# Substitutions in a minibinder against S-adenosylmethionine decarboxylase proenzyme

The target is S-adenosylmethionine decarboxylase proenzyme from Alphaproteobacteria.

Target sequence: MAQRPSVATMPPSLEQEFPRSRPRLTTGMPTTVTSTPDYFIEEDGQVFAGRHVLADFWDCNNLDRADVIERAFRKAAMAAGATLLDIRLHRFPSSGGISGVAILAESHISIHTWPERGYAALDIFMCGACDPYRALPALREALHPARVQTHEQRRGLTP

Starting binder sequence: GMSAERMLYAMIDRIQERFREENGGERATLDEAERLYKILQAFEAKFLSYAENNEIEDEDEFIDTMVDFFLNEFYASQ

Co-folded model of the target and the binder:
């Protein structure tokens, strides 16, 4: 087995030759899935399509940093169990405000910032396979809000 | 050349792709997602520091190697 020497210093203790059965997940026979769940949620006697978390972040940092927000979106999607498809951010030159979206297979995360007010409006909508509240820590780490307010709306609630 | 930040993005994306490939196309469960995220939190600063302070001859090979490290940590933590 060839070593990969192209990196001058690699993190130590990597265990690429470990005897541990690595492929339990990968050698599991792929099962042909003939149906997929629609990801509707059944909870408290209600049936609905997803959780929509509206989050207001106040007294933030980094509200004009597209790179910071893009990294936060990637981390937030991973933490929430979501499949990230694309990120689109637009930074307005005059204010530095950013309007953007992470498009997820399961829904979306959106943001709009007002750097001049220290405010970010966040919108996290996810189906039942994902947890939008797990997206919040990455966003808080990125933007450092002094105050966070959230509201949840159940979307697609059956009449 | 990619910046250290762009290489980090590529690593995160490839972790997700490789995880699905190794799991029959299935996304991570919420428990698996939490574990992947915790490993990322522990790994991120070290990855960026290494990528910023070293010359990387083959970026794709470096990223794939880092993805291997990452996923081996995930499987070891089960």
């Amino acid at each position: 087995m060839a070593q990969r020497p192209s990196v001058a210093t690699m993190p130590p203790s990597l265990e690429q030759e470990f005897p541990r059965s690595r492929p339990r997940l990968t050698t599991g026979m792929p099962t042909t899935v003939t149906s997929t769940p629609d990801y509707f949620i059944e909870e408290d006697g209600q049936v609905f399509a997803g959780r929509h978390v509206l989050a207001d972040f106040w007294d933030c940092n980094n509200l004009d940093r597209a790179d910071v927000i893009e990294r936060a979106f990637r981390k937030a999607a991973m933490a929430a169990g979501a499949t990230l498809l694309d990120i689109r951010l637009h930074r307005f030159p005059s204010s530095g405000g950013i309007s953007g979206v992470a498009i997820l297979a399961e829904s979306h995360i959106s943001i709009h910032t007002w750097p001049e007010r220290g405010y970010a409006a966040l919108d996290i909508f996810m189906c039942g396979a994902c947890d939008p509240y797990r997206a919040l820590p990455a966003l808080r780490e990125a933007l450092h809000p002094a105050r966070v307010q959230t509201h949840e709306q159940r979307r697609g609630l059956t009449p | 050349g990619m910046s250290a930040e762009r290489m980090l993005y590529a690593m995160i994306d490839r972790i997700q792709e490789r995880f699905r490939e190794e799991n029959g196309g299935e996304r991570a469960t919420l428990d698996e997602a939490e574990r992947l995220y915790k490993i990322l939190q522990a790994f991120e600063a070290k990855f960026l520091s290494y990528a910023e302070n070293n010359e990387i001859e083959d970026e794709d090979e470096f990223i794939d190697t880092m993805v291997d490290f990452f996923l081996n940590e995930f499987y070891a933590s089960q």

Every structure and every statement about binding here comes from computation, not from experiment.

## L30K

Substituting L30K in the binder's second helix lowers predicted affinity relative to the starting design, our initial reference. The leucine rests against target C130 and D131, and its backbone hydrogen-bonds to target R134. Lysine keeps the packing but trades that bond for one to the backbone of target G128, apparently a poor exchange.

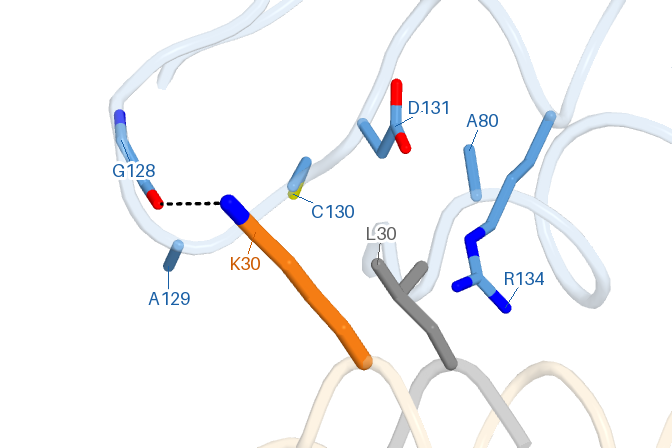
L30K beside target C130, D131 and R134, with the old side chain in gray, the new one in orange and target residues in blue. Dashes in these pictures mark polar contacts in a single prediction; the description keeps to bonds found in a majority of the models.

## E34P and F74Y

With E34P and F74Y together, the modelled interface deteriorates sharply, and no reliable pose emerges. Binder E34 forms a salt bridge with target R134 in the reference, whereas binder F74 has no consistent target contact. Proline removes the charge and could distort the second helix, but the two substitutions cannot be judged separately.

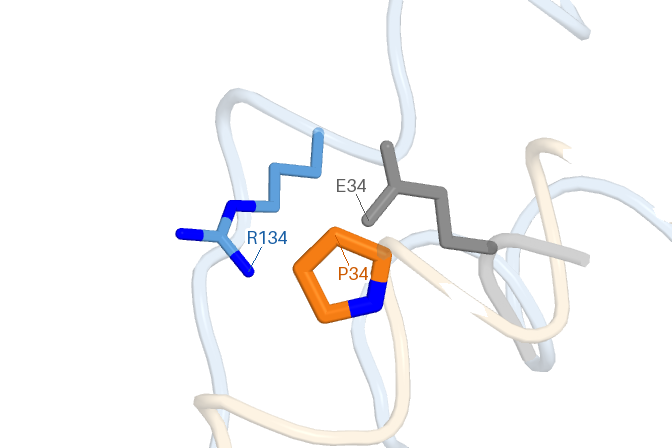
The E34P site with target R134.

## L48E

Predicted affinity is higher with L48E. In the second helix, leucine only grazes target R71, while glutamate forms a salt bridge with it, a plausible source of the gain. A potentially repulsive approach between binder R6 and target R74 also disappears. This variant becomes the reference.

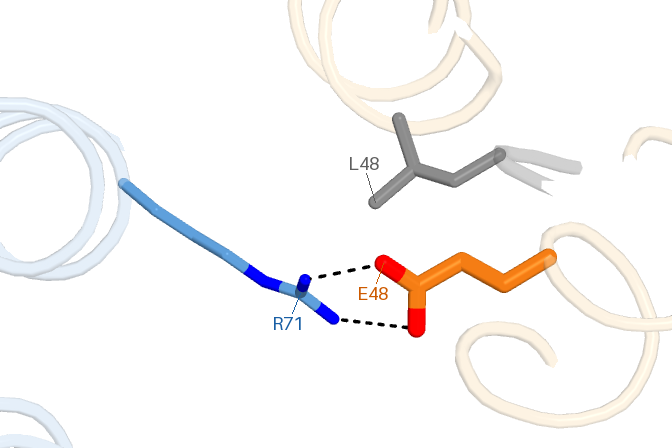
L48E next to target R71.

## F43W

F43W is predicted to be neutral. Either aromatic ring packs from the second helix against target F18. Elsewhere the contacts reshuffle: binder Y37 gains target M78 and loses A138, while binder L36 loses M78. The larger ring seems tolerated without net benefit, and the reference keeps phenylalanine.

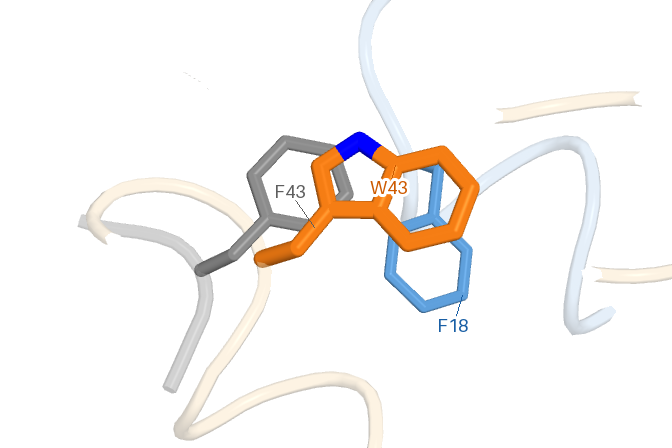
F43W alongside target F18.

## L40Q

Predicted affinity is far lower for L40Q, which cannot be placed on the target with confidence. The leucine sits midway along the second helix and packs against target M78, as do binder Q16 and L36. A polar amide probably suits this hydrophobic contact poorly, although without a dependable pose that remains an inference.

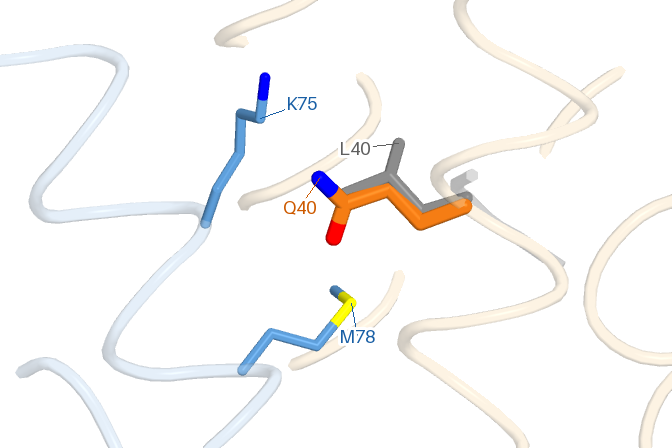
L40Q with target K75 and M78.

## L30F and E48V

The pair L30F and E48V is predicted to be strongly deleterious. Phenylalanine spreads across target A129, C130, D131 and R134 but lacks the leucine's backbone hydrogen bond to R134. Valine gives up the salt bridge to target R71 and makes no lasting contact. Either could contribute, though both substitutions tried at binder position 30 lose the same hydrogen bond.

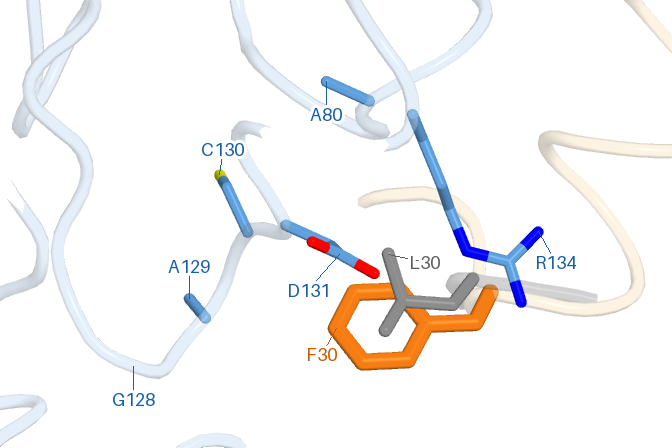
L30F beside target A129, C130, D131 and R134.

## Y9D

The modelled interface improves with Y9D, in the first helix. Tyrosine lies across target E70, R71 and R74 and hydrogen-bonds to the backbone of target D67. Aspartate instead forms salt bridges with R71 and R74, and binder E5 gains a backbone hydrogen bond to R71. Pairing with the arginines appears to outweigh both the lost ring and the nearby negative charge of E70. The new reference carries Y9D and L48E.

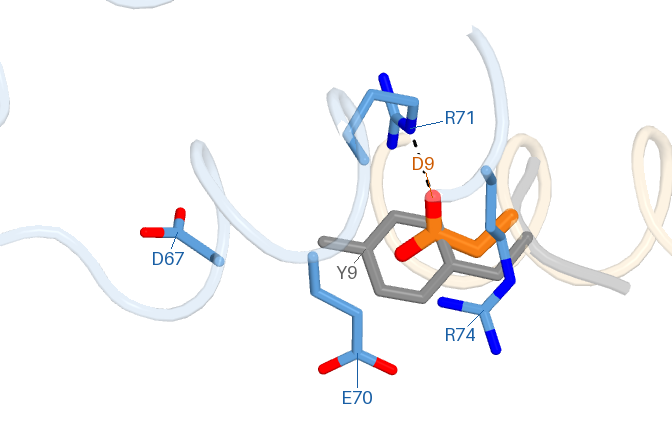
Y9D among target D67, E70, R71 and R74.

## Y37A

Y37A lowers predicted affinity. From the second helix, the tyrosine packs against target K75, A79 and A138 and hydrogen-bonds to the A138 backbone. Alanine reaches only A79, so the cost probably reflects the surface it leaves uncovered.

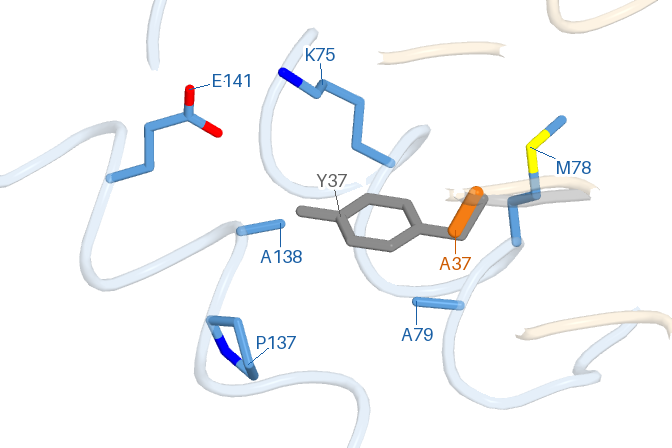
Y37A with target K75, A79 and A138.

## Y37W

With Y37W, the modelled interface deteriorates markedly. Tryptophan preserves the packing against target K75 and A79 but loses both the packing and the hydrogen bond at A138. Those losses do not explain why it fares worse than alanine; the bulkier ring may simply fit badly.

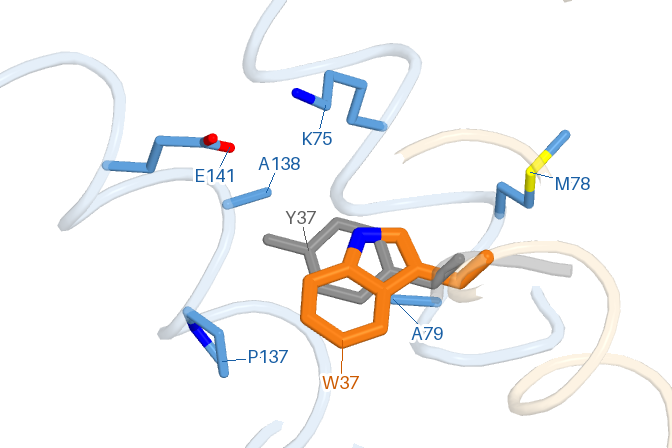
Y37W near target K75, A79 and A138.

## F43Q

Predicted affinity is essentially unchanged by F43Q. Glutamine loses the packing against target F18, and the binder shifts. Binder K46 and Y50 pick up target E17, while binder T65 and F69 let go of target M10 and L14, respectively. These changes may offset one another, suggesting that a ring at position 43 is dispensable here. The reference stands.

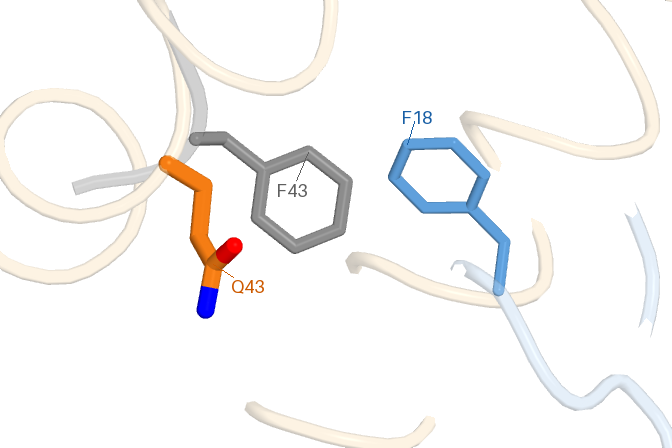
F43Q next to target F18.

## D9E

D9E is predicted to be strongly deleterious. Glutamate keeps the salt bridge to target R74 and stays near target E70, but no longer pairs with target R71. The pose moves, and binder E5 loses its backbone hydrogen bond to R71. Since the charge is unchanged, side-chain length seems to matter: the shorter aspartate places its carboxylate where R71 can use it.

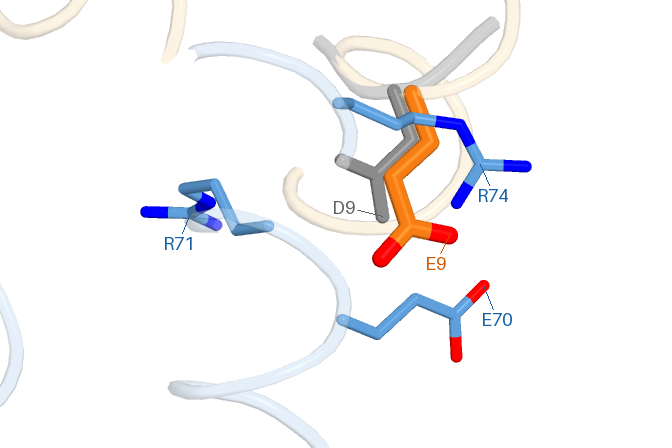
D9E with target E70, R71 and R74.

## K46G

K46G leaves predicted affinity about where it was. The lysine, in the second helix, packs against target F18, whereas glycine makes no persistent contact. The binder repositions, and its T65 leaves target M10. The lysine's packing appears to contribute little, but removing it brings no benefit, so the reference keeps K46.

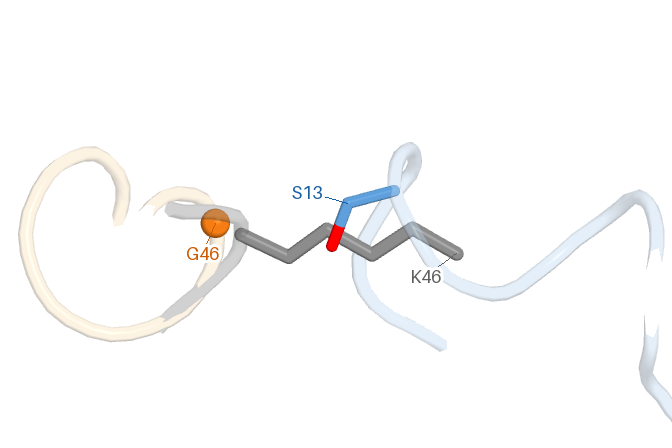
K46G near target S13, with the old binder superimposed on the new pose.

## Q16E and Q78W

Combining Q16E and Q78W gives lower predicted affinity. In the first helix, glutamine packs against target M78, while glutamate merely brushes target A82 and T83. At the binder's C terminus, tryptophan replaces a backbone hydrogen bond to target R24 with packing against target P30. A charge may be unwelcome beside the methionine, but neither substitution is tested alone.

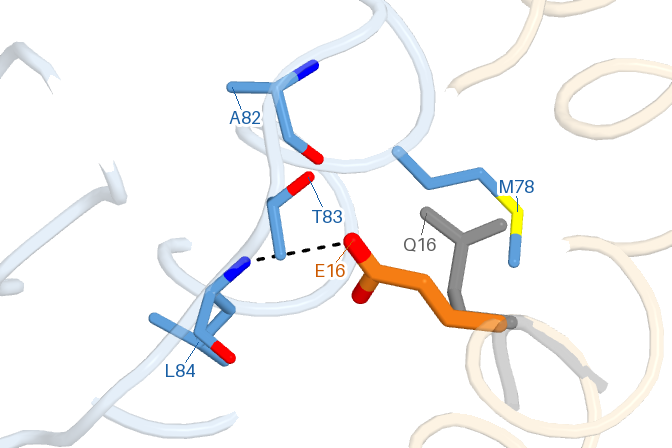
Q16E with target M78, A82 and T83.

## Y75A

The prediction for Y75A is neutral. In the third helix, tyrosine and alanine alike make only glancing contact with target R24. Binder D68 gains a salt bridge to that arginine, while binder R18 brings a like charge close to it. The ring seems to add little here, and the reference is unchanged.

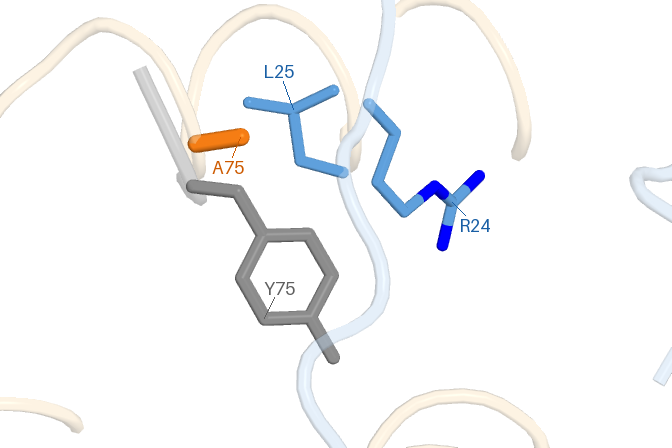
Y75A beside target R24 and L25.

## Y50W

The modelled interface deteriorates with Y50W, in the second helix. Tyrosine packs against target L14, whereas tryptophan lies against target P11 and hydrogen-bonds to target S13. The third helix also changes partners: binder M66 gains target M10 and L14 as binder T65 and F69 lose them. The new contacts apparently fail to compensate for the original packing around L14.

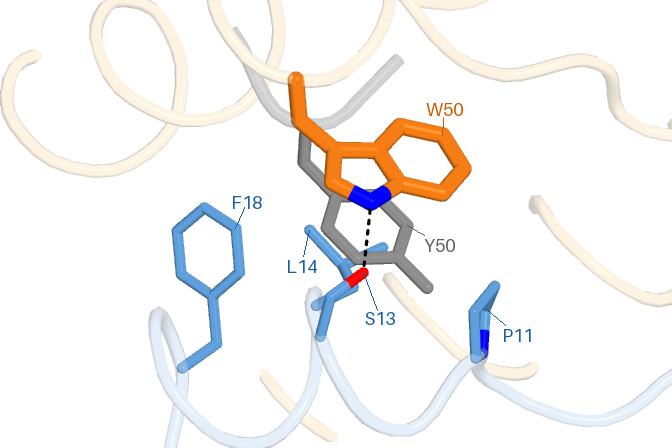
Y50W with target P11, S13, L14 and F18.

## Y37D

Y37D is predicted to be deleterious. Like alanine, aspartate touches only target A79, abandoning K75 and A138, and it forms no salt bridge with the lysine. With small, acidic and larger aromatic replacements all faring worse, tyrosine's particular shape and reach seem to matter.

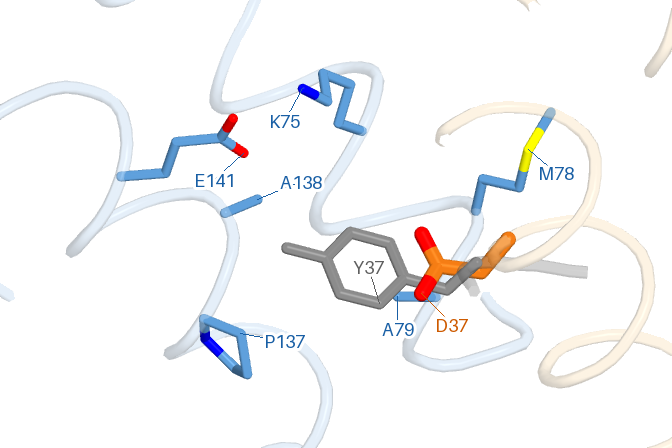
Y37D near target K75, A79 and A138.

## F43W and E48L

Together, F43W and E48L raise predicted affinity. Tryptophan packs against target F18, as phenylalanine does. Binder E48 is only marginally in touch with target R71 in this reference, and the restored leucine has no stable contact. Binder Y37 again exchanges packing on target A138 for M78, binder E5 packs against R71, and binder D9 loses its salt bridge to target R74.

These contacts do not clearly explain the gain. F43W was neutral earlier and L48E beneficial, but both were tested with tyrosine at position 9. The glutamate may be redundant once D9 pairs with R71, yet neither substitution can be credited alone. This variant becomes the reference.

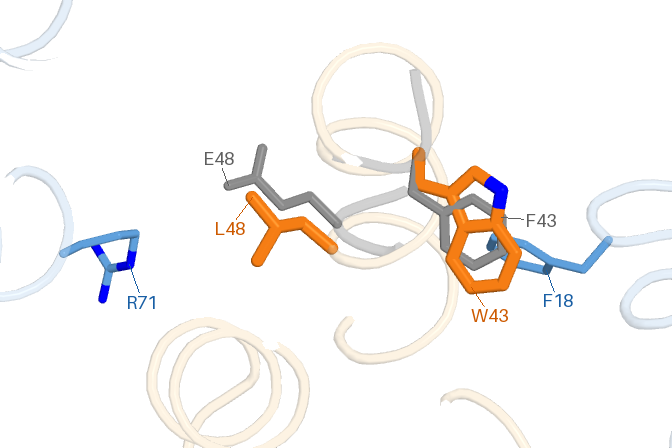
F43W and E48L with target F18 and R71.

## D9Y

Predicted affinity is much lower after the reversion D9Y. Tyrosine recovers its packing on target E70, R71 and R74 and its hydrogen bond to the D67 backbone, at the expense of the aspartate's salt bridge to R71. The pose shifts, and although binder E5 and E44 now pair with R71, they apparently cannot replace D9. The reference keeps aspartate.

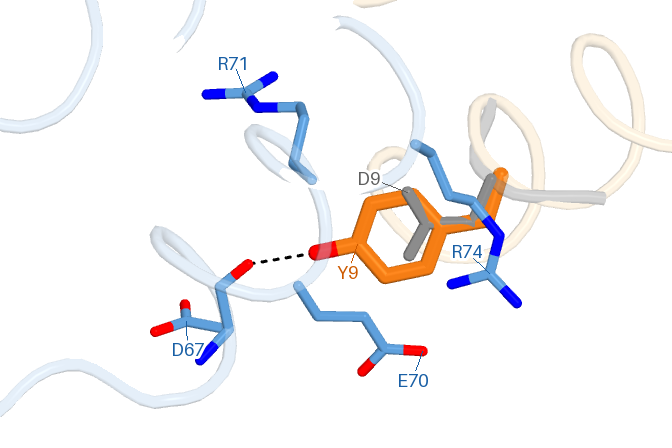
D9Y among target D67, E70, R71 and R74.

## The resulting design

The best design is the variant made by F43W and E48L. Because position 48 returns to leucine, it differs from the start only by Y9D and F43W. Its predicted affinity is far higher than the starting design's, and its interface is modelled with confidence.

Final binder sequence: GMSAERMLDAMIDRIQERFREENGGERATLDEAERLYKILQAWEAKFLSYAENNEIEDEDEFIDTMVDFFLNEFYASQ

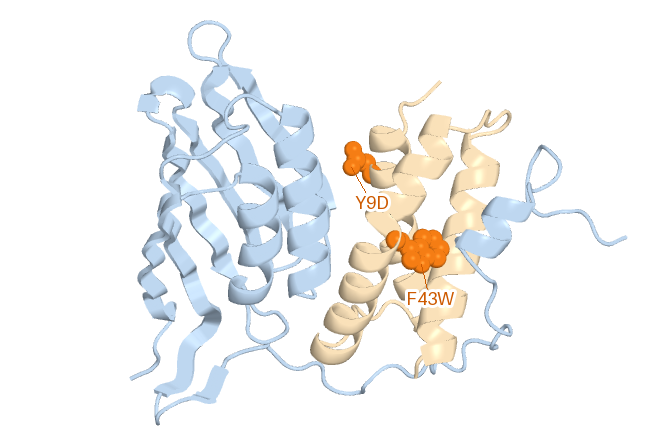
The whole final complex, with the target in pale blue, the binder in pale orange and side chains that differ from the start as orange spheres.

## What the predictions favor

Against target R71 and R74, the predictions favor a short acidic side chain at binder position 9. Aspartate pairs with R71, while both glutamate and tyrosine do much worse. Binder D13 pairs with R74, though it was never varied. An acid at position 48 helps with tyrosine at position 9, but the best design does without it.

Around target K75, M78 and A79, the models favor hydrophobic leucine at binder position 40 and tyrosine at 37. Near target C130, D131 and R134, they favor leucine at 30, with its backbone hydrogen bond intact. At target L14, tyrosine is preferred to tryptophan at 50. Binder positions 43, 46 and 75 are more forgiving, with tryptophan at 43 helping only as part of a pair.

The predictions argue against glutamine at 40, lysine at 30, and assuming that a larger ring or a conserved charge is safe. Proline at 34, glutamate at 16 and phenylalanine at 30 also warrant caution, although each was tested only alongside another substitution.